The binder covers a surface formed by two helical stretches and an adjoining loop on a tissue inhibitor of metalloproteinase from Cyanobacteriota. Nonpolar side chains and exposed backbone lie there among several glutamates. The binder is a nanobody (VHH), and residues are numbered sequentially along each chain rather than by an antibody scheme. All structures and effects on binding described here are computed, not measured.

Target sequence: MKKMLLSAASLLAIFQATAAYACSCIPSNPQQSFESAQAVFAGRVIDVIQPNPDSEVQVRFEVSRIWKGQKRPQIVVMTSSSSASCGYSFQAGEQYLVYASRQKSQLETGLCSGTKPLSMAEQDLAVLGEGETPRPGR

Starting design: DVQLQESGGGLVQAGGSLRLSCAASGSITSFFAVGWWRQAPGKEREFVARIINSDDITLADSVKGRFTISIDSAENTLALQMNRLKPEDTAVYYCFAFRNTMYWGQGTQVTVSS

In silico complex, binder last:
Amino acid sequence: MKKMLLSAASLLAIFQATAAYACSCIPSNPQQSFESAQAVFAGRVIDVIQPNPDSEVQVRFEVSRIWKGQKRPQIVVMTSSSSASCGYSFQAGEQYLVYASRQKSQLETGLCSGTKPLSMAEQDLAVLGEGETPRPGR
Amino acid sequence: DVQLQESGGGLVQAGGSLRLSCAASGSITSFFAVGWWRQAPGKEREFVARIINSDDITLADSVKGRFTISIDSAENTLALQMNRLKPEDTAVYYCFAFRNTMYWGQGTQVTVSS
Repeated sequence: MKKMLLSAASLLAIFQATAAYACSCIPSNPQQSFESAQAVFAGRVIDVIQPNPDSEVQVRFEVSRIWKGQKRPQIVVMTSSSSASCGYSFQAGEQYLVYASRQKSQLETGLCSGTKPLSMAEQDLAVLGEGETPRPGR
Repeated sequence: DVQLQESGGGLVQAGGSLRLSCAASGSITSFFAVGWWRQAPGKEREFVARIINSDDITLADSVKGRFTISIDSAENTLALQMNRLKPEDTAVYYCFAFRNTMYWGQGTQVTVSS
């Protein structure tokens, strides 16, 4: 007499739950974003550089206001190459409020940093105030 | 629930001084940020001054050297000392505090006559 095997095929069909690779963040508020950051500034994207599809993205900003960090007219920030790894997608010519933390010797930002279009930063700016104008380069 | 109440507004001649106070129902030092905004008639609101973590002070460029912001822990109040007042300082001054959300006072009128 053949032993009844429980159908393993039904367990495999249930196992096809799609892995959600979407970046998931606890919503940050101005306090958490500011305290976690080593640089906080408003700036316009000058350029976005990614040497190859798997490289981190290098973003160079023309800085208009600074609340934390060095007061330089240009700041470079790194971000991950994809939103699945919580990379922030910057558009050249657009303005952002950037919260960046230092990773090794580089500033980094992402979807969970509180970085956002400057036009959506009303609550942040109400709390942070005007900030300082960057110094001319020497 | 946090309640903020401003006081100390009024009418003053140009070059004069006023001291605004903001009383909080909770401990003033427990907020991440406390500060002042102002709004003149027909104008958008304007940042004046704030304190982050009870020690990181920023003032608007238009008031630097004239205004001083401070916390009085004993009275549990936020203060704005306004010196060398100008007619363009005429506005309703609003106290704010931030802890997870923004809280606003009702505002106090400051009028600077020429």

## Candidate 1: F32Y

With F32Y in CDR1, predicted affinity falls sharply. The binder's Phe32 lies against Gln31, Phe34, Glu35 and Val127 of the target, spanning both helical stretches, whereas the tyrosine variant cannot be placed reliably. The added hydroxyl may be poorly accommodated where the ring tip sits. The starting design is kept.

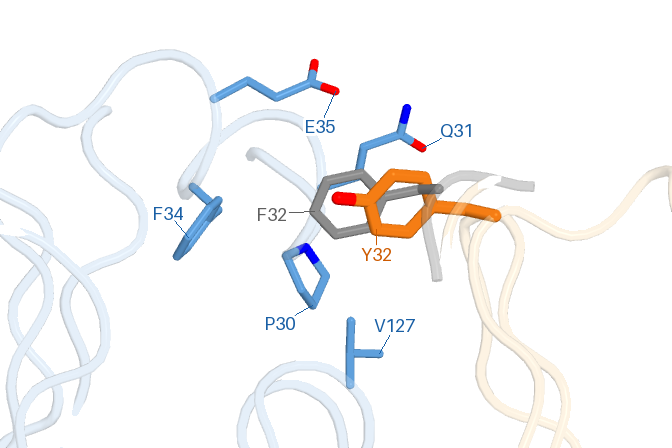
F32Y, with the old side chain in gray, the new one in orange, and target Pro30, Gln31, Phe34, Glu35 and Val127 in blue. In every panel, a dashed line is a polar contact in that particular model; only those that persist from model to model count as bonds in the text.

## Candidate 2: D56N

The CDR2 replacement D56N is predicted to weaken binding and is dropped. The binder's Asp56 only grazes target Phe34, and asparagine makes no lasting contact. So small a difference in contact does not readily explain the loss.

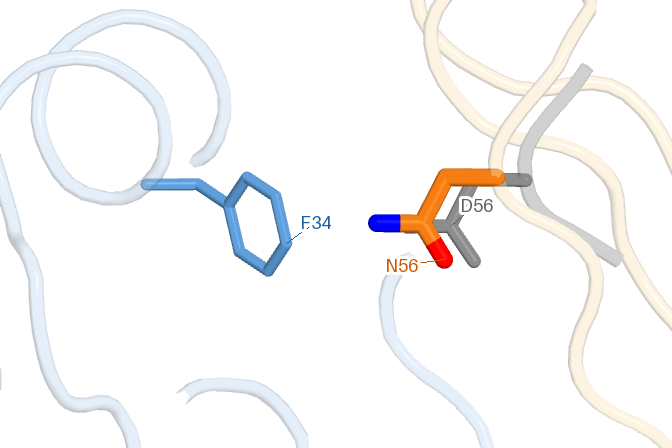
D56N near target Phe34.

## Candidate 3: D56F/F98Y

The D56F/F98Y variant is predicted to bind much more weakly than the starting design, which stays. Beforehand, binder Asp56 brushes target Phe34, and Phe98 in CDR3 rests on target Pro30, Gln123 and Val127. Afterwards no dependable complex emerges, and this candidate alone cannot show which replacement is responsible.

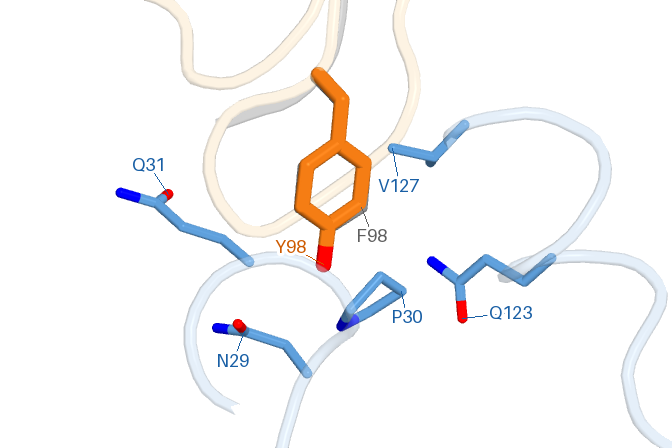
The F98Y replacement of this pair, with target Asn29, Pro30, Gln31, Gln123 and Val127.

## Candidate 4: F98Y

With F98Y alone, predicted affinity rises, and this becomes the best design so far. Tyrosine keeps the ring against target Pro30 and Val127 but gives up Gln123. Its hydroxyl forms no identified hydrogen bond to the target, so the contacts leave the gain unexplained. The result points to D56F, alone or in combination, as the problem in the previous pair.

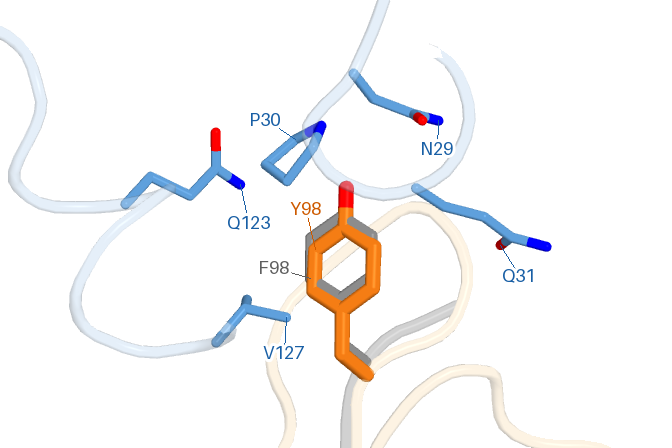
F98Y alone, among target Asn29, Pro30, Gln31, Gln123 and Val127.

## Candidate 5: Y98V

Y98V is predicted to weaken binding greatly. Where the tyrosine covers target Pro30 and Val127, valine leaves the binder without a well-defined position. A short, branched side chain probably cannot reach across both residues as a ring does. The binder keeps Tyr98.

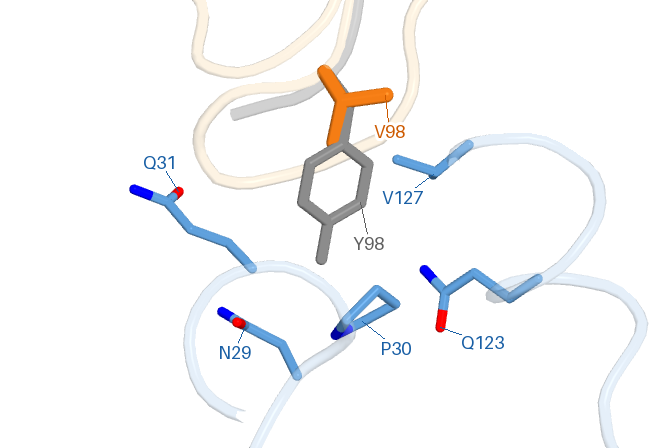
Y98V laid onto the earlier design's pose, near target Pro30, Gln123 and Val127.

## Candidate 6: R50N/I52D

Predicted affinity falls steeply with R50N/I52D in CDR2, and neither replacement is kept. Binder Arg50 hydrogen-bonds to the backbone of target Leu128, and binder Ile52 leans on target Phe34; the variant has no trustworthy arrangement. Asparagine may be too short for that bond, and aspartate would bring a charge to a nonpolar contact, but the two effects cannot be separated.

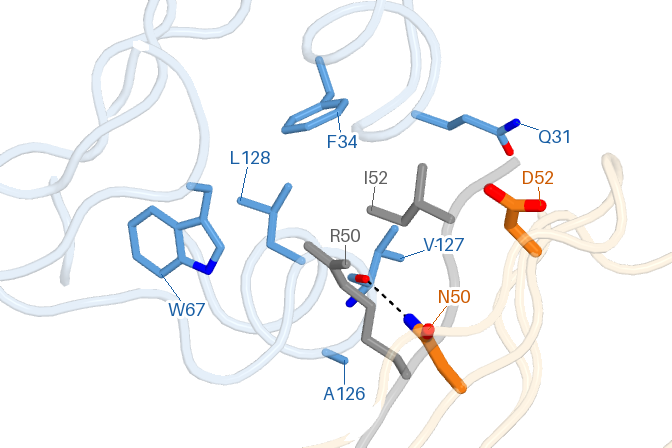
R50N/I52D with target residues including Phe34, Trp67, Val127 and Leu128.

## Candidate 7: F32L

The F32L variant is predicted to bind far more weakly than the best design so far. The ring that meets target Gln31, Phe34, Glu35 and Val127 is gone, and the modelled complex becomes uncertain. Leucine is also nonpolar, which suggests that the site needs a broad, flat side chain as well as a hydrophobic one. The binder retains Phe32.

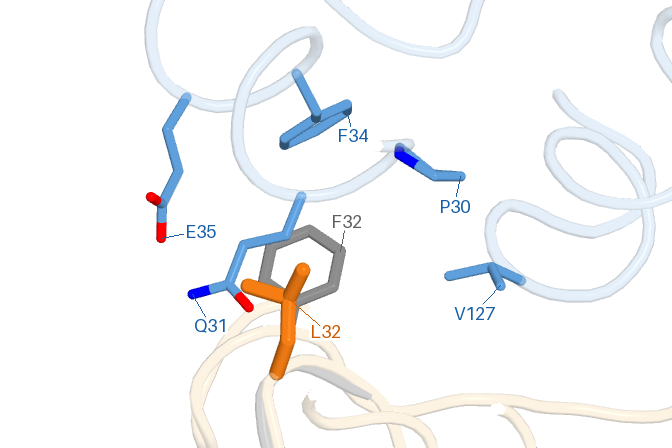
F32L laid onto the earlier design's pose, with target Pro30, Gln31, Phe34, Glu35 and Val127.

## Candidate 8: F32L/R50K

Together, F32L/R50K are predicted to weaken binding severely and are discarded. They remove the ring between the target's helices and the arginine that bonds to its Leu128 backbone, and no reliable placement remains. Since F32L is already very damaging alone, this says little about whether lysine can stand in for arginine.

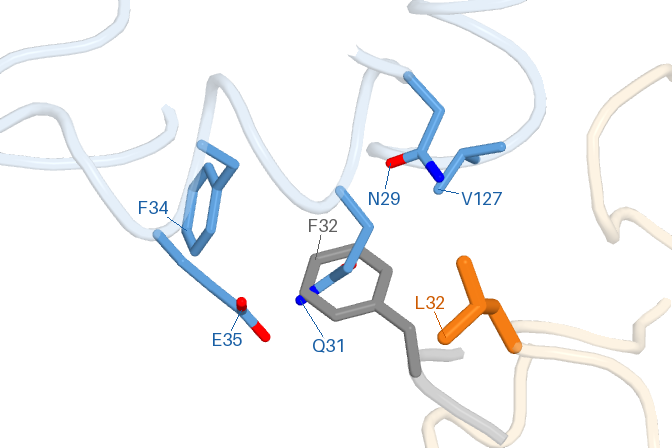
The F32L replacement of this pair, with target Asn29, Gln31, Phe34, Glu35 and Val127.

## Candidate 9: D56P

D56P brings a large fall in predicted affinity, so the binder keeps Asp56. Only a glancing contact with target Phe34 disappears, too little to account for the result. Proline may distort CDR2, and the loss with asparagine as well hints that aspartate supports the loop in some indirect way.

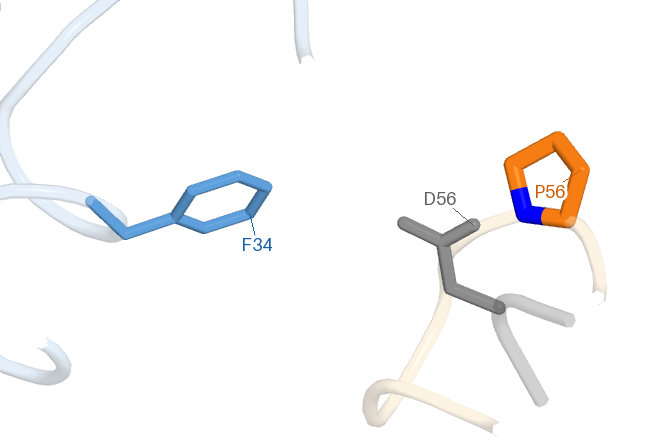
D56P near target Phe34.

## Candidate 10: F32W/M102L

The F32W/M102L variant is predicted to bind more tightly and becomes the best design so far. Binder Trp32 keeps the contacts with target Gln31, Phe34, Glu35 and Val127, extends to Pro30 and hydrogen-bonds to Glu35. In CDR3, Leu102 only skims target Gln123, Ala126 and Val127, whereas methionine sat against the latter two. Binder Phe96 also regains the contact with target Val127 seen in the starting design.

The indole plausibly helps by offering a wider face and a hydrogen-bond donor placed differently from tyrosine's, although neither replacement is tested alone.

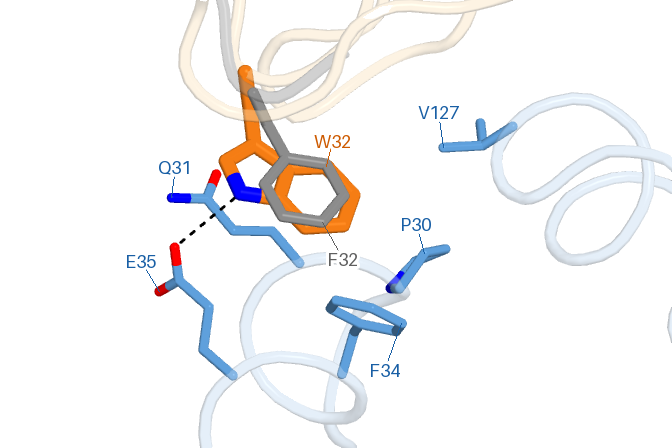
F32W with target Pro30, Gln31, Phe34, Glu35 and Val127.

## Candidate 11: N53R/F96L

N53R/F96L leaves predicted affinity about the same and is not adopted. In CDR2, Asn53 hardly reaches target Glu35, while arginine lies against it and forms a salt bridge. In CDR3, leucine meets target Ala126 where Phe96 met Val127. The effects may cancel, or both may be small, since a surface salt bridge often does little more than repay the cost of displacing water.

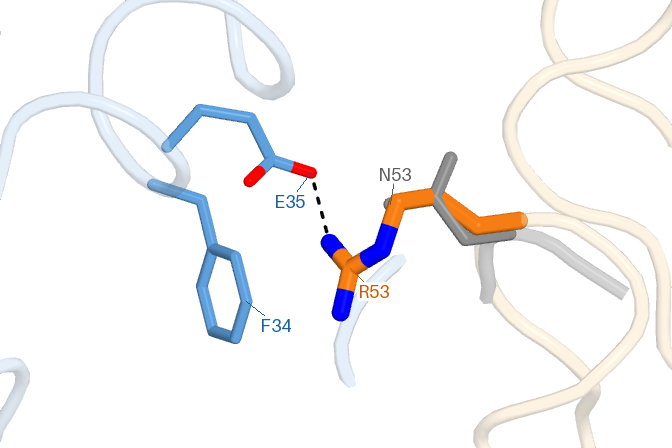
N53R beside target Phe34 and Glu35.

## Candidate 12: R50Y/N53I

With R50Y/N53I, predicted affinity falls a long way, and the pair is set aside. The original residues supply the hydrogen bond to the target's Leu128 backbone and a faint contact with its Glu35; the variant cannot be positioned with confidence. A rigid tyrosine may be unable to reproduce arginine's bond, though the isoleucine could also contribute.

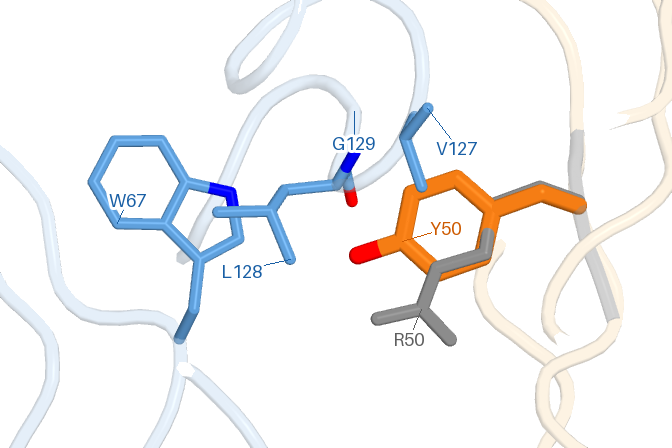
R50Y laid onto the earlier design's pose, with target Trp67, Val127, Leu128 and Gly129.

## Candidate 13: R50H/F96N

R50H/F96N is predicted to weaken binding markedly and is not carried forward. Binder Arg50 and Phe96 hold neighbouring target residues, Leu128 and Val127, and without them the complex is poorly defined. Histidine has less reach than arginine, and asparagine lacks a nonpolar face to offer valine, so either could underlie the loss.

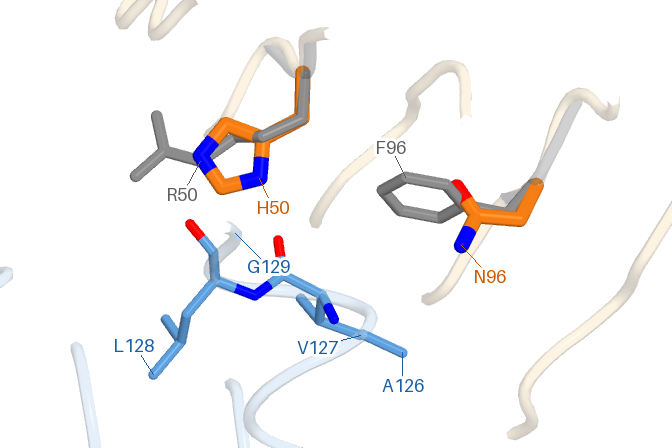
R50H/F96N laid onto the earlier design's pose, along target Ala126, Val127, Leu128 and Gly129.

## Candidate 14: R99Q

Predicted affinity is essentially unchanged by R99Q in CDR3. Arginine has no persistent contact with the target, while glutamine hydrogen-bonds to target Gln31. The new bond may simply take the place of one to water. The binder keeps Arg99.

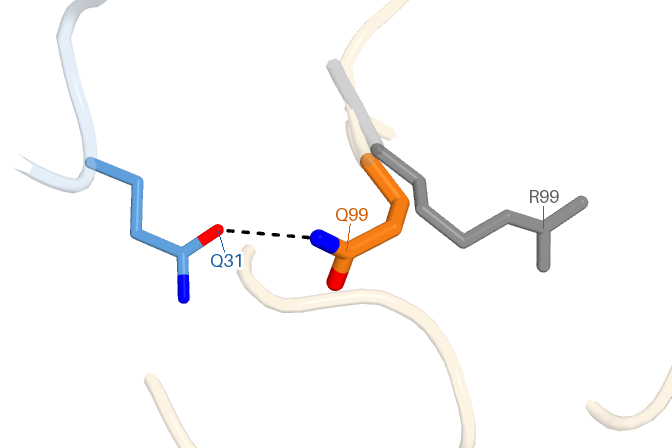
R99Q beside target Gln31.

## Candidate 15: R50Y/Y98L

The R50Y/Y98L variant is predicted to bind much more weakly and is rejected. It gives up both the arginine at the target's Leu128 backbone and the ring over its Pro30 and Val127, and yields no credible binding geometry. This agrees with the other losses on removing either group, without showing how much each matters here.

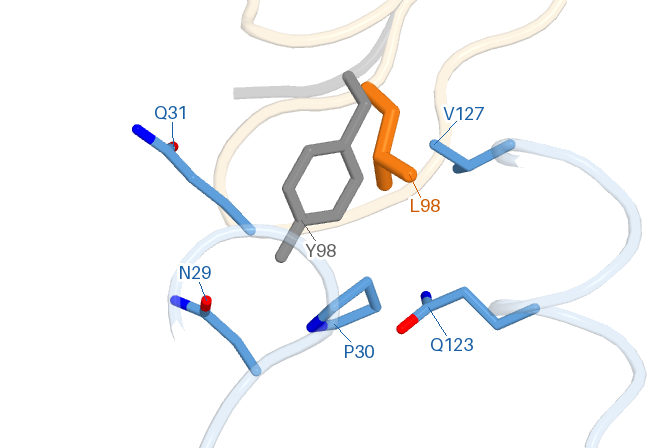
Y98L laid onto the earlier design's pose, near target Pro30, Gln123 and Val127.

## Candidate 16: I52L/T58G

I52L/T58G in CDR2 is predicted to strengthen binding, and both replacements are kept. In the preceding best design, Ile52 only brushes target Leu128; leucine instead settles on target Phe34, restoring a contact that this position makes in the starting design. Neither threonine nor glycine at position 58 holds a contact with the target. Leucine's different branching may improve the fit, or glycine may let the backbone adjust, but their shares are unknown.

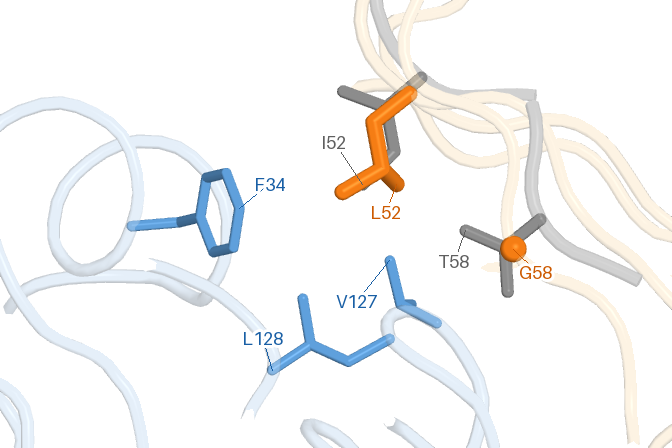
I52L/T58G with target Phe34, Val127 and Leu128.

## The best design and what the target favors

The best design overall is candidate 16, which carries F32W/I52L/T58G/F98Y/M102L. It is predicted to bind far more tightly than the starting design, through a confidently modelled interface.

Final design: DVQLQESGGGLVQAGGSLRLSCAASGSITSFWAVGWWRQAPGKEREFVARILNSDDIGLADSVKGRFTISIDSAENTLALQMNRLKPEDTAVYYCFAYRNTLYWGQGTQVTVSS

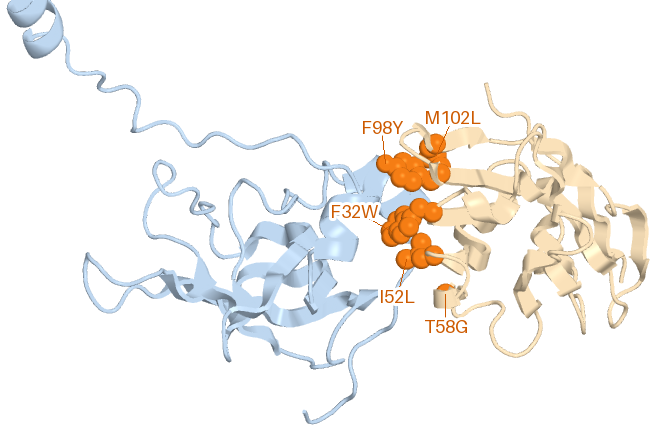
The whole final complex, with the target in pale blue, the binder in pale orange and the side chains that differ from the start as orange spheres.

The predictions favor large aromatic side chains against the target's helices. At binder position 32, tryptophan covers target Pro30, Gln31 and Phe34 and hydrogen-bonds to Glu35. At position 98, tyrosine spans target Pro30 and Val127 and is preferred to phenylalanine. Nonpolar residues complete this patch, with binder Leu52 on target Phe34 and binder Phe96 on target Val127, although leucine at 96 is tolerated alongside N53R.

They also favor hydrogen bonds to the target's backbone, from binder Trp37 to Ala126, Arg50 to Leu128, and a backbone-mediated bond between binder Asp61 and target Glu130. Every candidate lacking Arg50 fares much worse, which suggests a need for its long hydrogen-bonding side chain, though it is never replaced alone. In the framework, Asp61 also forms a salt bridge with target Arg65 despite lying near the like-charged Glu130, and Phe47 rests on target Gly129 and Glu130; none of these framework positions is varied.

The predictions argue against smaller aliphatic residues at binder positions 32 and 98, tyrosine at 32, and the replacements tried at Arg50 and Asp56. They show no clear reward for the candidates that add polar contacts from positions 53 and 99, and favor keeping broad aromatic packing and the backbone hydrogen bonds intact.